The starting design is an antibody Fv modelled against a putative transcriptional regulator from Paenibacillus, where it sits on a mostly helical patch and makes contact mainly through its heavy chain. All structures and binding effects here are computed rather than measured, and may be mistaken.

Target: MLIRSNLKKLIEPKGLSVRKVARDINYRLGSVQDMYNDQMERYPRELLTKLCVYLECNIGDLLVLDEEKTTEE

Starting design: VH: QVQLVQSGAEVKKPGASVKVSCETSGYRFETHKISWVRQAPGHGLEWMGWIFALWDETNYAQKLQGRVTMTTDTSTSTAYMELRSLRSDDTAVYYCARIGNTFRRMDYWGQGTLVTVSS VL: DIQMTQSPSSVSASVGDRVTITCRASQGIDNELAWFQHKPGKAPKLLIYAASRLESGVPSRFSGSGSGTDFTLTISSLQPEDFATYYCQQTYSSQWTFGQGTRLEIK

A model of the two together, with the target as the first chain:
Amino acid sequence: MLIRSNLKKLIEPKGLSVRKVARDINYRLGSVQDMYNDQMERYPRELLTKLCVYLECNIGDLLVLDEEKTTEE
Amino acid sequence: QVQLVQSGAEVKKPGASVKVSCETSGYRFETHKISWVRQAPGHGLEWMGWIFALWDETNYAQKLQGRVTMTTDTSTSTAYMELRSLRSDDTAVYYCARIGNTFRRMDYWGQGTLVTVSS
Amino acid sequence: DIQMTQSPSSVSASVGDRVTITCRASQGIDNELAWFQHKPGKAPKLLIYAASRLESGVPSRFSGSGSGTDFTLTISSLQPEDFATYYCQQTYSSQWTFGQGTRLEIK
């Protein structure tokens, strides 16, 4: 059971690229890319804040506790 | 429902200042930028600047830099635009508008405030 | 500053006509362009954002296209309520600018 990033599912339906998101929130592209790929081990408070404000979502929409990995992986 | 309600019409003399208010409701005020746009009689729309309360950021149109100040009061969810050293060509309808975060779109607008500058 | 030039300055058309308005940017702005409708005594109304995305609640007869420097707004079948002035706007640079407007008159 792991906390997983939901960033991909939040931005793809909106037509937002990782590069555009990183530019719009003024945050390092590599970190947003890692968040998108669910490869980030530590979540910076600033990144989480900027993403939630930008996407108009709650932290629970962005980070989800997953009891088991999805069959998609 | 998102709503922006502006203060009433004003008549000012050249050299004076005007401060227009924009009271918002129906969303979290601090999480969106507020833009100000004006239209002088017989002219098109002119962007004046925006303010973002969450991070205390402003961005002013270059031709108005030094004459305009935008502020907010988060406790009342209200944005303000102050224009100083008024001239007759500042006569216009002044609008506030909310800026959407993801595509920088002005999606909700106030009703407009007529400011007349005459001697 | 990025200048936005609209064409034509005014157009007169009948109900049911197809109307096309163009907007040209003085430099590339990718797709960071919006279209607004403005009627006397009312606030401007957002129609199109990101060059081609229809704002919620806007009739599907409105459409936008273009990228880079050349953009169009199309009304596929003109209705009486479409009498207004139309503006394009860029948000690409830190200095936002509107086109000069196109007045649409219904015959």

H: and L: mark the binder's heavy and light chains, each numbered sequentially; unprefixed residues are the target's. H:Thr31 and H:Leu54 rest on Val53, H:Trp55 lies against Lys50, and H:His32 hydrogen-bonds to Glu56. In CDR-H3, H:Asn101 bonds to the Val53 backbone, H:Thr102 and H:Phe103 cover Leu16, and H:Arg104 pairs with Asp24. L:Arg53 reaches the Lys14 backbone.

The first design changes H:phenylalanine 52 to tyrosine, H:leucine 54 to tryptophan and H:asparagine 101 to serine. All the original residues meet Val53, H:Phe52 only faintly, and H:Asn101 also touches Tyr54. With these installed, the binder is predicted to be far inferior to the start, which remains the baseline. No reliable pose emerges, and no single mutation can be blamed.

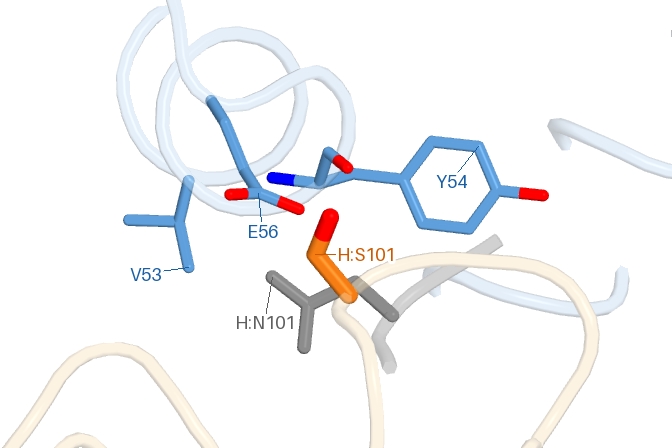
H:Asn101 to serine is overlaid on the earlier pose near Val53, Tyr54 and Glu56, with the old side chain gray, the new orange and the target blue. These views use one predicted model apiece and draw its polar contacts as dashes; the description keeps to bonds found in a majority of the models.

Next, H:leucine 54 to arginine alone replaces a CDR-H2 contact with Val53. Against the baseline, this variant is expected to bind more weakly. Its placement is uncertain, but a charged side chain plausibly suits valine less well than leucine does.

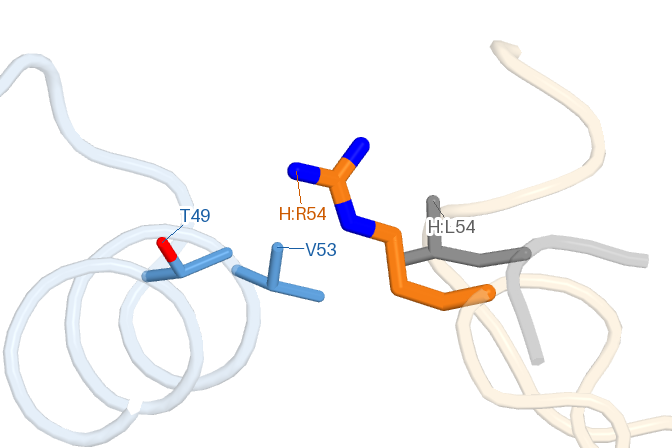
H:Leu54 to arginine is shown beside Thr49 and Val53.

In CDR-L1, L:glutamate 32 to aspartate shortens a residue with no stable target contact. Once it is introduced, modelled binding tightens, and this becomes the baseline. L:Asp32 forms salt bridges with Lys20 and Arg23, suggesting that the shorter acid sits well against this basic helix face.

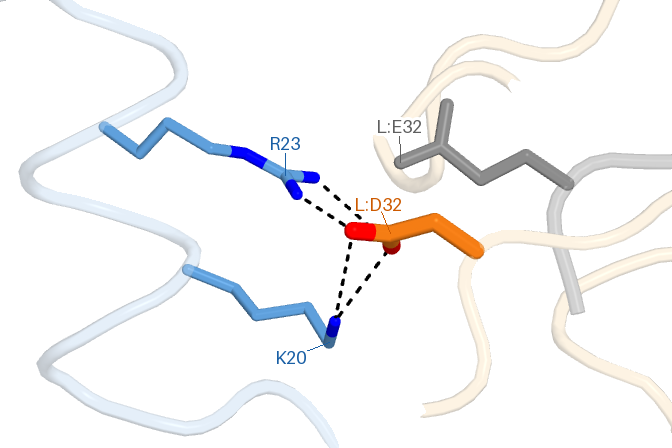
L:Glu32 to aspartate is shown with Lys20 and Arg23.

Another design combines H:aspartate 56 to glycine, H:arginine 104 to glutamine and L:aspartate 32 to glutamate. H:Asp56 has no steady partner, H:Arg104 pairs with Asp24 but lies against the like-charged Arg23, and L:Asp32 holds its new bridges. In prediction, the mutant looks like a wash, so the baseline stays. H:Gln104 rests on Asp24, while L:Glu32 now bridges Lys20 and Arg23, so either acid can reach them in suitable surroundings.

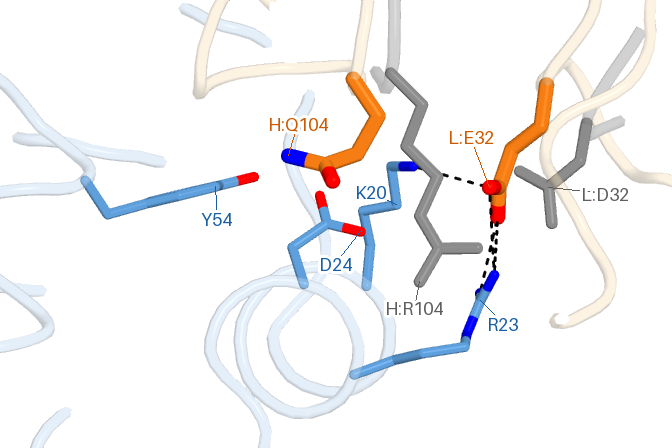
L:Asp32 to glutamate and H:Arg104 to glutamine appear with Lys20, Arg23 and Asp24.

The next mutations are H:threonine 31 to serine, H:phenylalanine 103 to serine, L:arginine 53 to aspartate and L:threonine 91 to isoleucine. The originals touch Val53, Leu16, the Lys14 backbone and, marginally, Arg23, respectively. With these in place, the binder is computed to be much poorer. There is no dependable pose to explain why, though losing the ring on Leu16 may contribute.

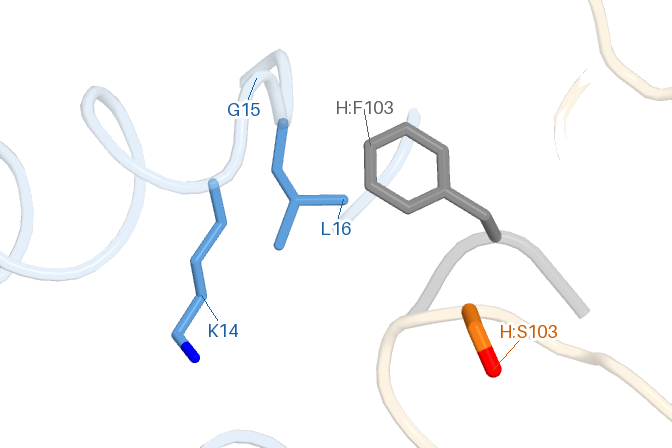
H:Phe103 to serine is shown by Lys14, Gly15 and Leu16.

H:threonine 102 to methionine comes with H:arginine 104 to glutamine and L:tyrosine 92 to phenylalanine. The threonine touches Leu16 and Tyr54, the arginine meets Arg23 and Asp24, and the tyrosine grazes Arg23. Compared with the baseline, the variant is predicted to bind tighter, and all three mutations carry forward. H:Met102 spans Lys14, Leu16, Tyr54 and Leu55, L:Phe92 settles on Arg23, and H:Gln104 lies against Asp24. Fuller nonpolar packing and less repulsion from Arg23 may both help, but their shares cannot be separated.

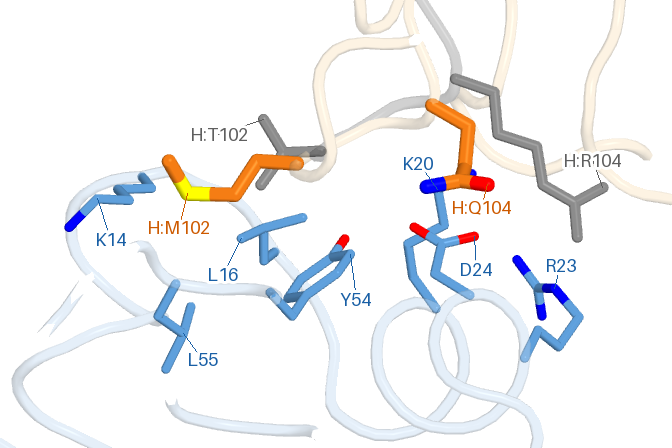
H:Thr102 to methionine and H:Arg104 to glutamine appear among Leu16, Arg23, Asp24, Tyr54 and Leu55.

L:aspartate 32 to glycine alters the partner of Lys20 and Arg23. Once it is made, the binder becomes weaker in the model. Glycine offers no lasting contact and L:Phe92 leaves Arg23, supporting the inference that the acid helps anchor this side.

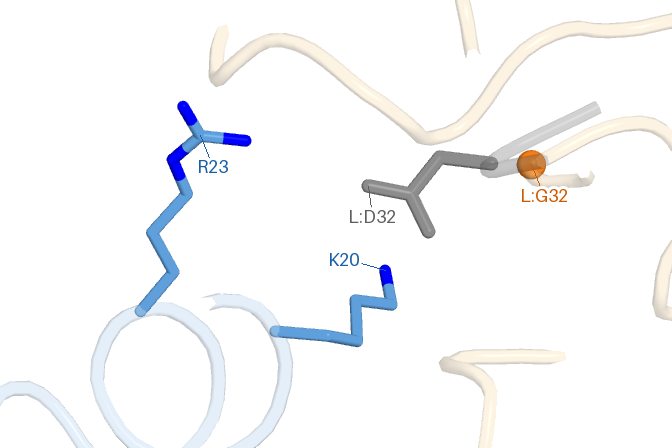
L:Asp32 to glycine is shown facing Lys20 and Arg23.

H:phenylalanine 103 to arginine replaces a residue that lies on Gly15 and Leu16 and bonds to Tyr54 through its own backbone. The mutant looks like a large step backward in predicted binding. Arginine still touches Leu16 and bonds to the Lys14 and Gly15 backbones, which apparently cannot repay exchanging a nonpolar ring for a charge.

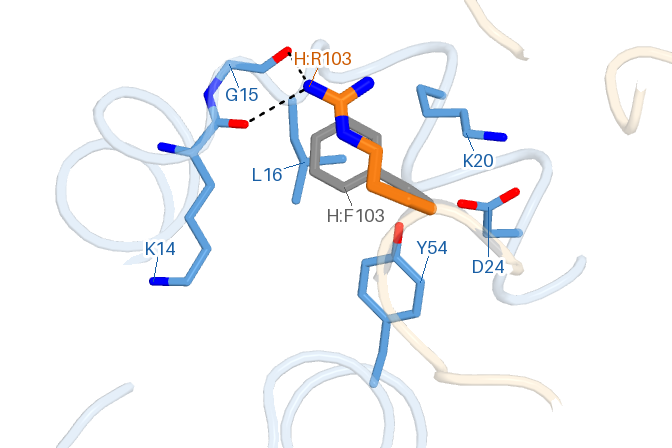
H:Phe103 to arginine is shown with Lys14, Gly15, Leu16 and Tyr54.

H:glycine 100 to alanine, at a position without steady contact, is paired with L:aspartate 30 to glutamate, at one bridging to Arg23. With both installed, the binder is expected to prove superior, and it becomes the baseline. L:Glu30 reaches Arg19 as well as Arg23, perhaps through its extra length. H:Ala100 stays off the target, though it might stiffen the loop.

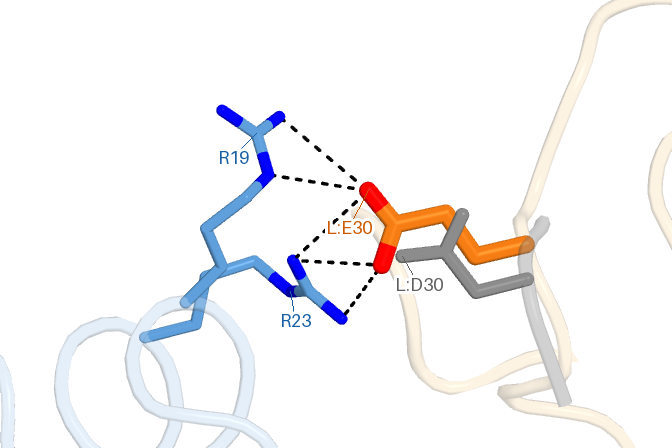
L:Asp30 to glutamate is shown near Arg19 and Arg23.

The following design takes H:tryptophan 55 to phenylalanine, H:aspartate 56 to arginine, H:threonine 58 to isoleucine and H:isoleucine 99 to valine. Only the tryptophan consistently touches the target, at Thr49 and Lys50. Set against the baseline, the variant has tighter computed binding and replaces it. H:Phe55 keeps those contacts and adds Val53. Nearby H:Glu57 gains a salt bridge to Lys50 while approaching the like-charged Glu46, and H:His32 loses its bond to Glu56. CDR-H2 may seat better overall, but no mutation is isolated.

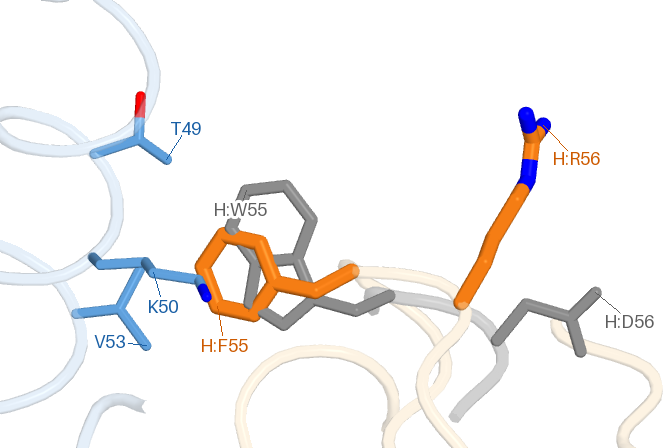
H:Trp55 to phenylalanine and H:Asp56 to arginine appear with Thr49, Lys50 and Val53.

H:threonine 31 to serine and H:phenylalanine 103 to lysine change residues that brush Val53 and cover Leu16, respectively. Once they are introduced, predicted binding weakens. Serine brushes Val53 as before, while lysine touches Leu16 and bonds to the Lys14 backbone. The missing ring seems the likelier cause.

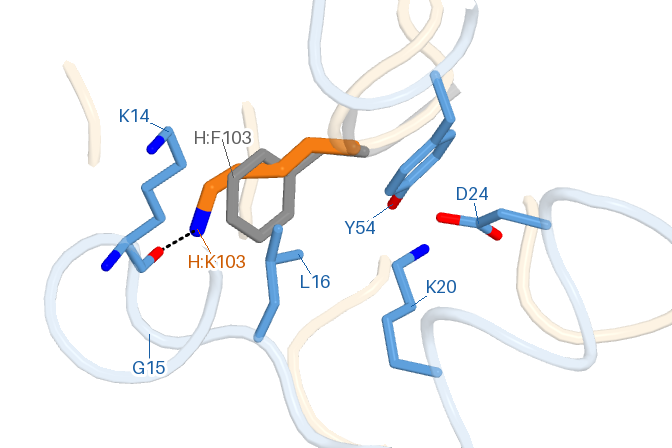
H:Phe103 to lysine is shown near Lys14, Leu16 and Lys20.

H:methionine 102 to isoleucine accompanies L:glutamate 30 to aspartate, L:asparagine 31 to arginine and L:glutamate 55 to glutamine. The methionine spans Lys14, Leu16, Tyr54 and Leu55, L:Glu30 pairs with Arg23, and the others lack regular contacts. As modelled, the mutant looks like a step backward. L:Asp30 keeps the Arg23 bridge, but H:Ile102 misses Leu55, hinting that methionine's unbranched reach matters.

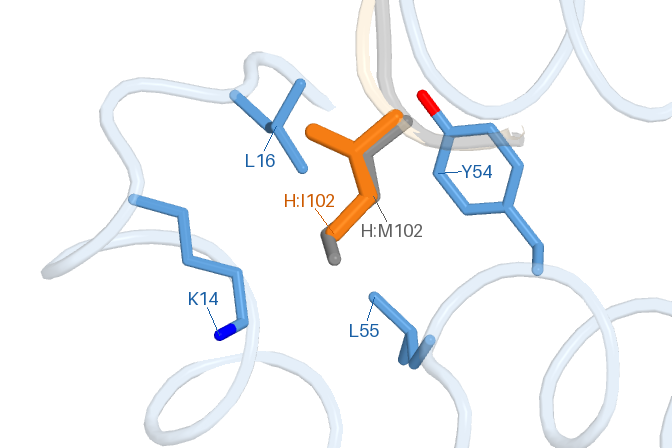
H:Met102 to isoleucine is shown among Lys14, Leu16, Tyr54 and Leu55.

Another set takes H:phenylalanine 103 to leucine, H:glutamine 104 to isoleucine, L:glutamate 30 to lysine and L:arginine 53 to leucine. Their respective partners are Leu16, Asp24, Arg23 and the Lys14 backbone. With this set installed, the binder is predicted to be greatly inferior. H:Leu103 retains Leu16, but H:Ile104 hardly reaches Asp24 and both light-chain positions disengage. Reversing the charge beside Arg23 is one plausible cost among several.

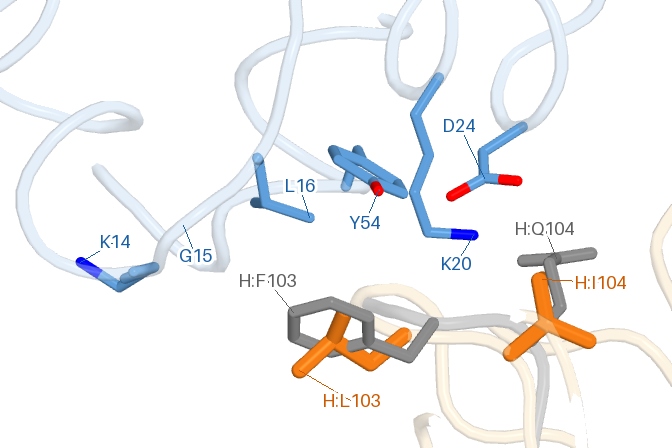
H:Phe103 to leucine and H:Gln104 to isoleucine appear with Leu16, Lys20 and Asp24.

H:lysine 33 to leucine and H:leucine 54 to glutamine alter a glancing contact with Asp24 and the packing on Val53. Relative to the baseline, the variant is expected to bind less tightly. H:Leu33 finds no steady partner, and H:Gln54 leaves Val53 and only skims Thr49. As with arginine earlier, a polar replacement for H:Leu54 seems ill suited to valine.

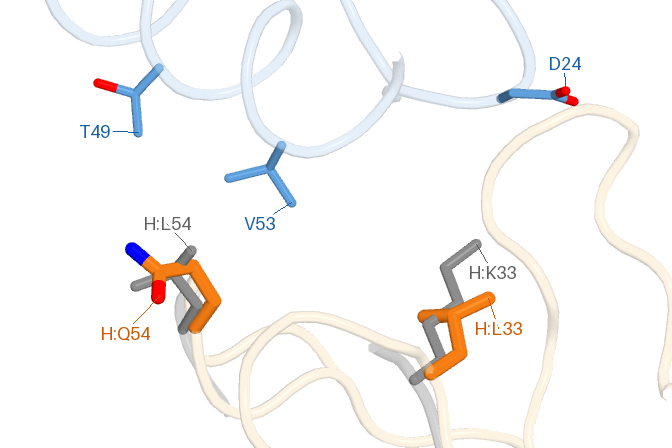
H:Leu54 to glutamine and H:Lys33 to leucine appear with Asp24, Thr49 and Val53.

H:asparagine 101 to isoleucine replaces the amide that bonds to the Val53 backbone and leans on Tyr54. Once it is made, computed binding becomes far weaker. Isoleucine still meets Tyr54, but the hydrogen bond disappears and H:Phe55 loses Val53. That bond probably helps position the surrounding interface.

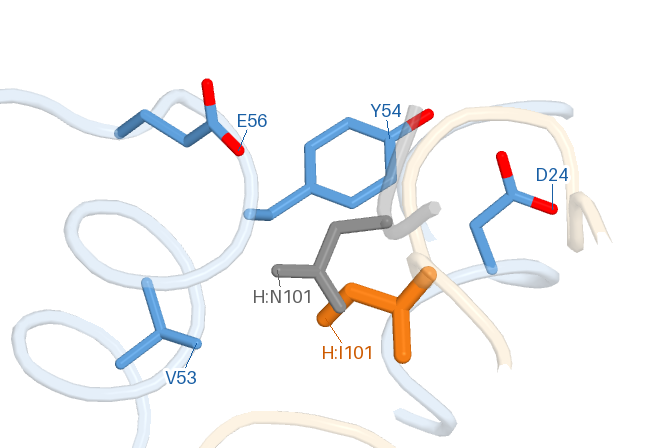
H:Asn101 to isoleucine is shown by Val53, Tyr54 and Glu56.

H:phenylalanine 103 to leucine now changes the contact with Leu16 by itself. The mutant looks like a setback in predicted affinity. Leucine stays on Leu16 and its backbone bonds to Tyr54, so the contacts do not explain the result; the broader, flat ring may simply fit better.

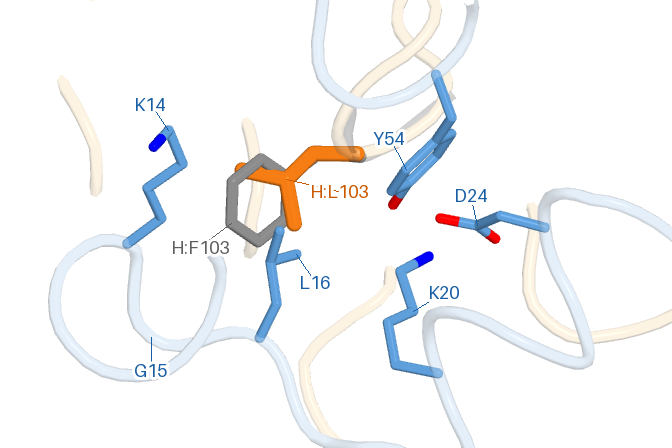
H:Phe103 to leucine is shown with Gly15, Leu16 and Tyr54.

H:asparagine 101 to aspartate puts a similarly shaped acid at the position meeting Tyr54 and the Val53 backbone. With it installed, the binder is modelled as inferior. Tyr54 contact survives, but the hydrogen bond does not. Like isoleucine, aspartate lacks a side-chain donor, which is likely what the backbone carbonyl needs.

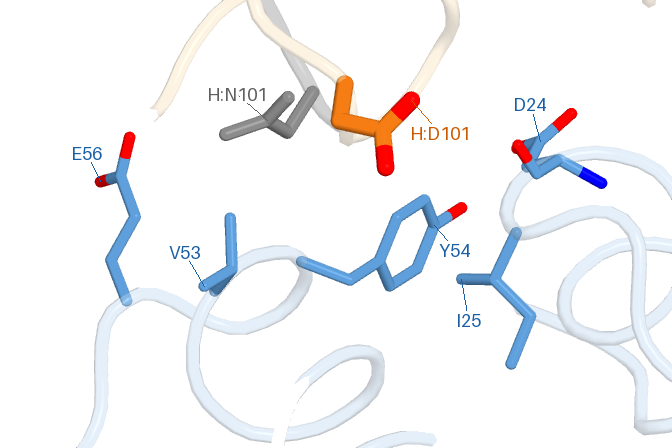
H:Asn101 to aspartate is shown near Asp24, Val53 and Tyr54.

A further design combines H:glutamate 57 to aspartate, H:phenylalanine 103 to methionine, L:aspartate 32 to tyrosine and L:phenylalanine 92 to valine. H:Glu57 pairs with Lys50, H:Phe103 covers Leu16, L:Asp32 bridges Lys20 and Arg23, and L:Phe92 lies on Arg23. Versus the baseline, the variant is predicted to bind far more weakly. Those salt bridges vanish and the new residues at most graze the target, suggesting that several anchors fail together.

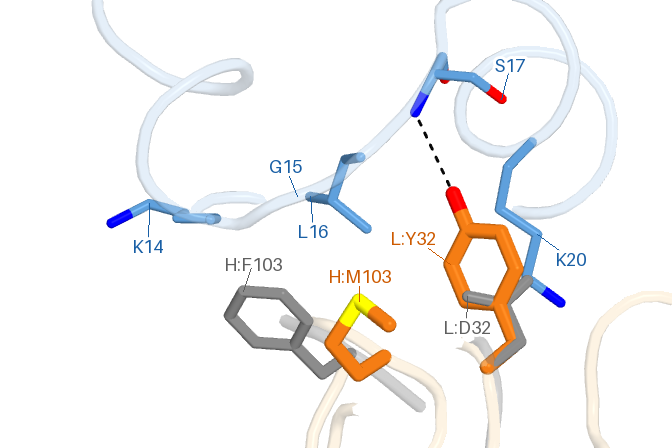
L:Asp32 to tyrosine and H:Phe103 to methionine appear near Lys14, Leu16 and Lys20, with the old binder overlaid on the new pose.

The best design overall is the baseline established when H:Phe55, H:Arg56, H:Ile58 and H:Val99 enter. It also carries H:Ala100, H:Met102, H:Gln104, L:Glu30, L:Asp32 and L:Phe92. Its interface is confidently modelled, and its predicted binding is far better than the start's.

Final design: VH: QVQLVQSGAEVKKPGASVKVSCETSGYRFETHKISWVRQAPGHGLEWMGWIFALFREINYAQKLQGRVTMTTDTSTSTAYMELRSLRSDDTAVYYCARVANMFQRMDYWGQGTLVTVSS VL: DIQMTQSPSSVSASVGDRVTITCRASQGIENDLAWFQHKPGKAPKLLIYAASRLESGVPSRFSGSGSGTDFTLTISSLQPEDFATYYCQQTFSSQWTFGQGTRLEIK

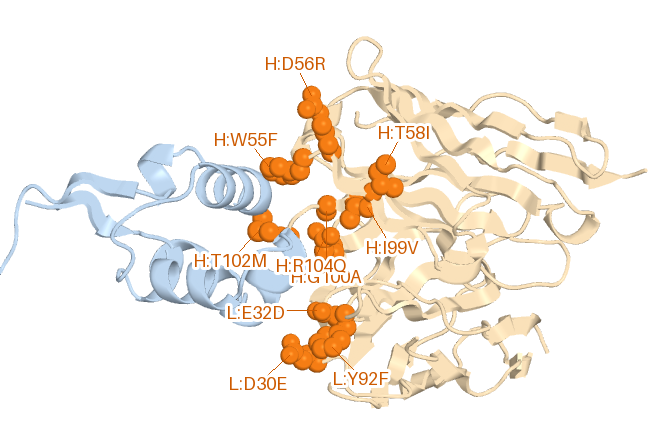
The whole final complex shows the target in pale blue and the binder in pale orange, with side chains that differ from the start as orange spheres.

The predictions favor a nonpolar heavy-chain core with acidic flanks. In the core, they prefer a long, flexible H:Met102 across Leu16, Tyr54 and Leu55, an aromatic H:Phe103 on Leu16, hydrophobic H:Leu54 and H:Phe55 at Val53, and H:Asn101 donating a hydrogen bond to the Val53 backbone. On the flanks, the clearest preference is for an acid such as L:Asp32 facing Lys20 and Arg23. Support is less direct for L:Glu30 and L:Phe92 at Arg23, H:Glu57 at Lys50, neutral H:Gln104 at Asp24 and L:Arg53 at the Lys14 backbone, since these change only in combination. The predictions disfavor polar or charged replacements for H:Leu54, giving up the H:Phe103 ring or the H:Asn101 amide, and stripping the acids from CDR-L1.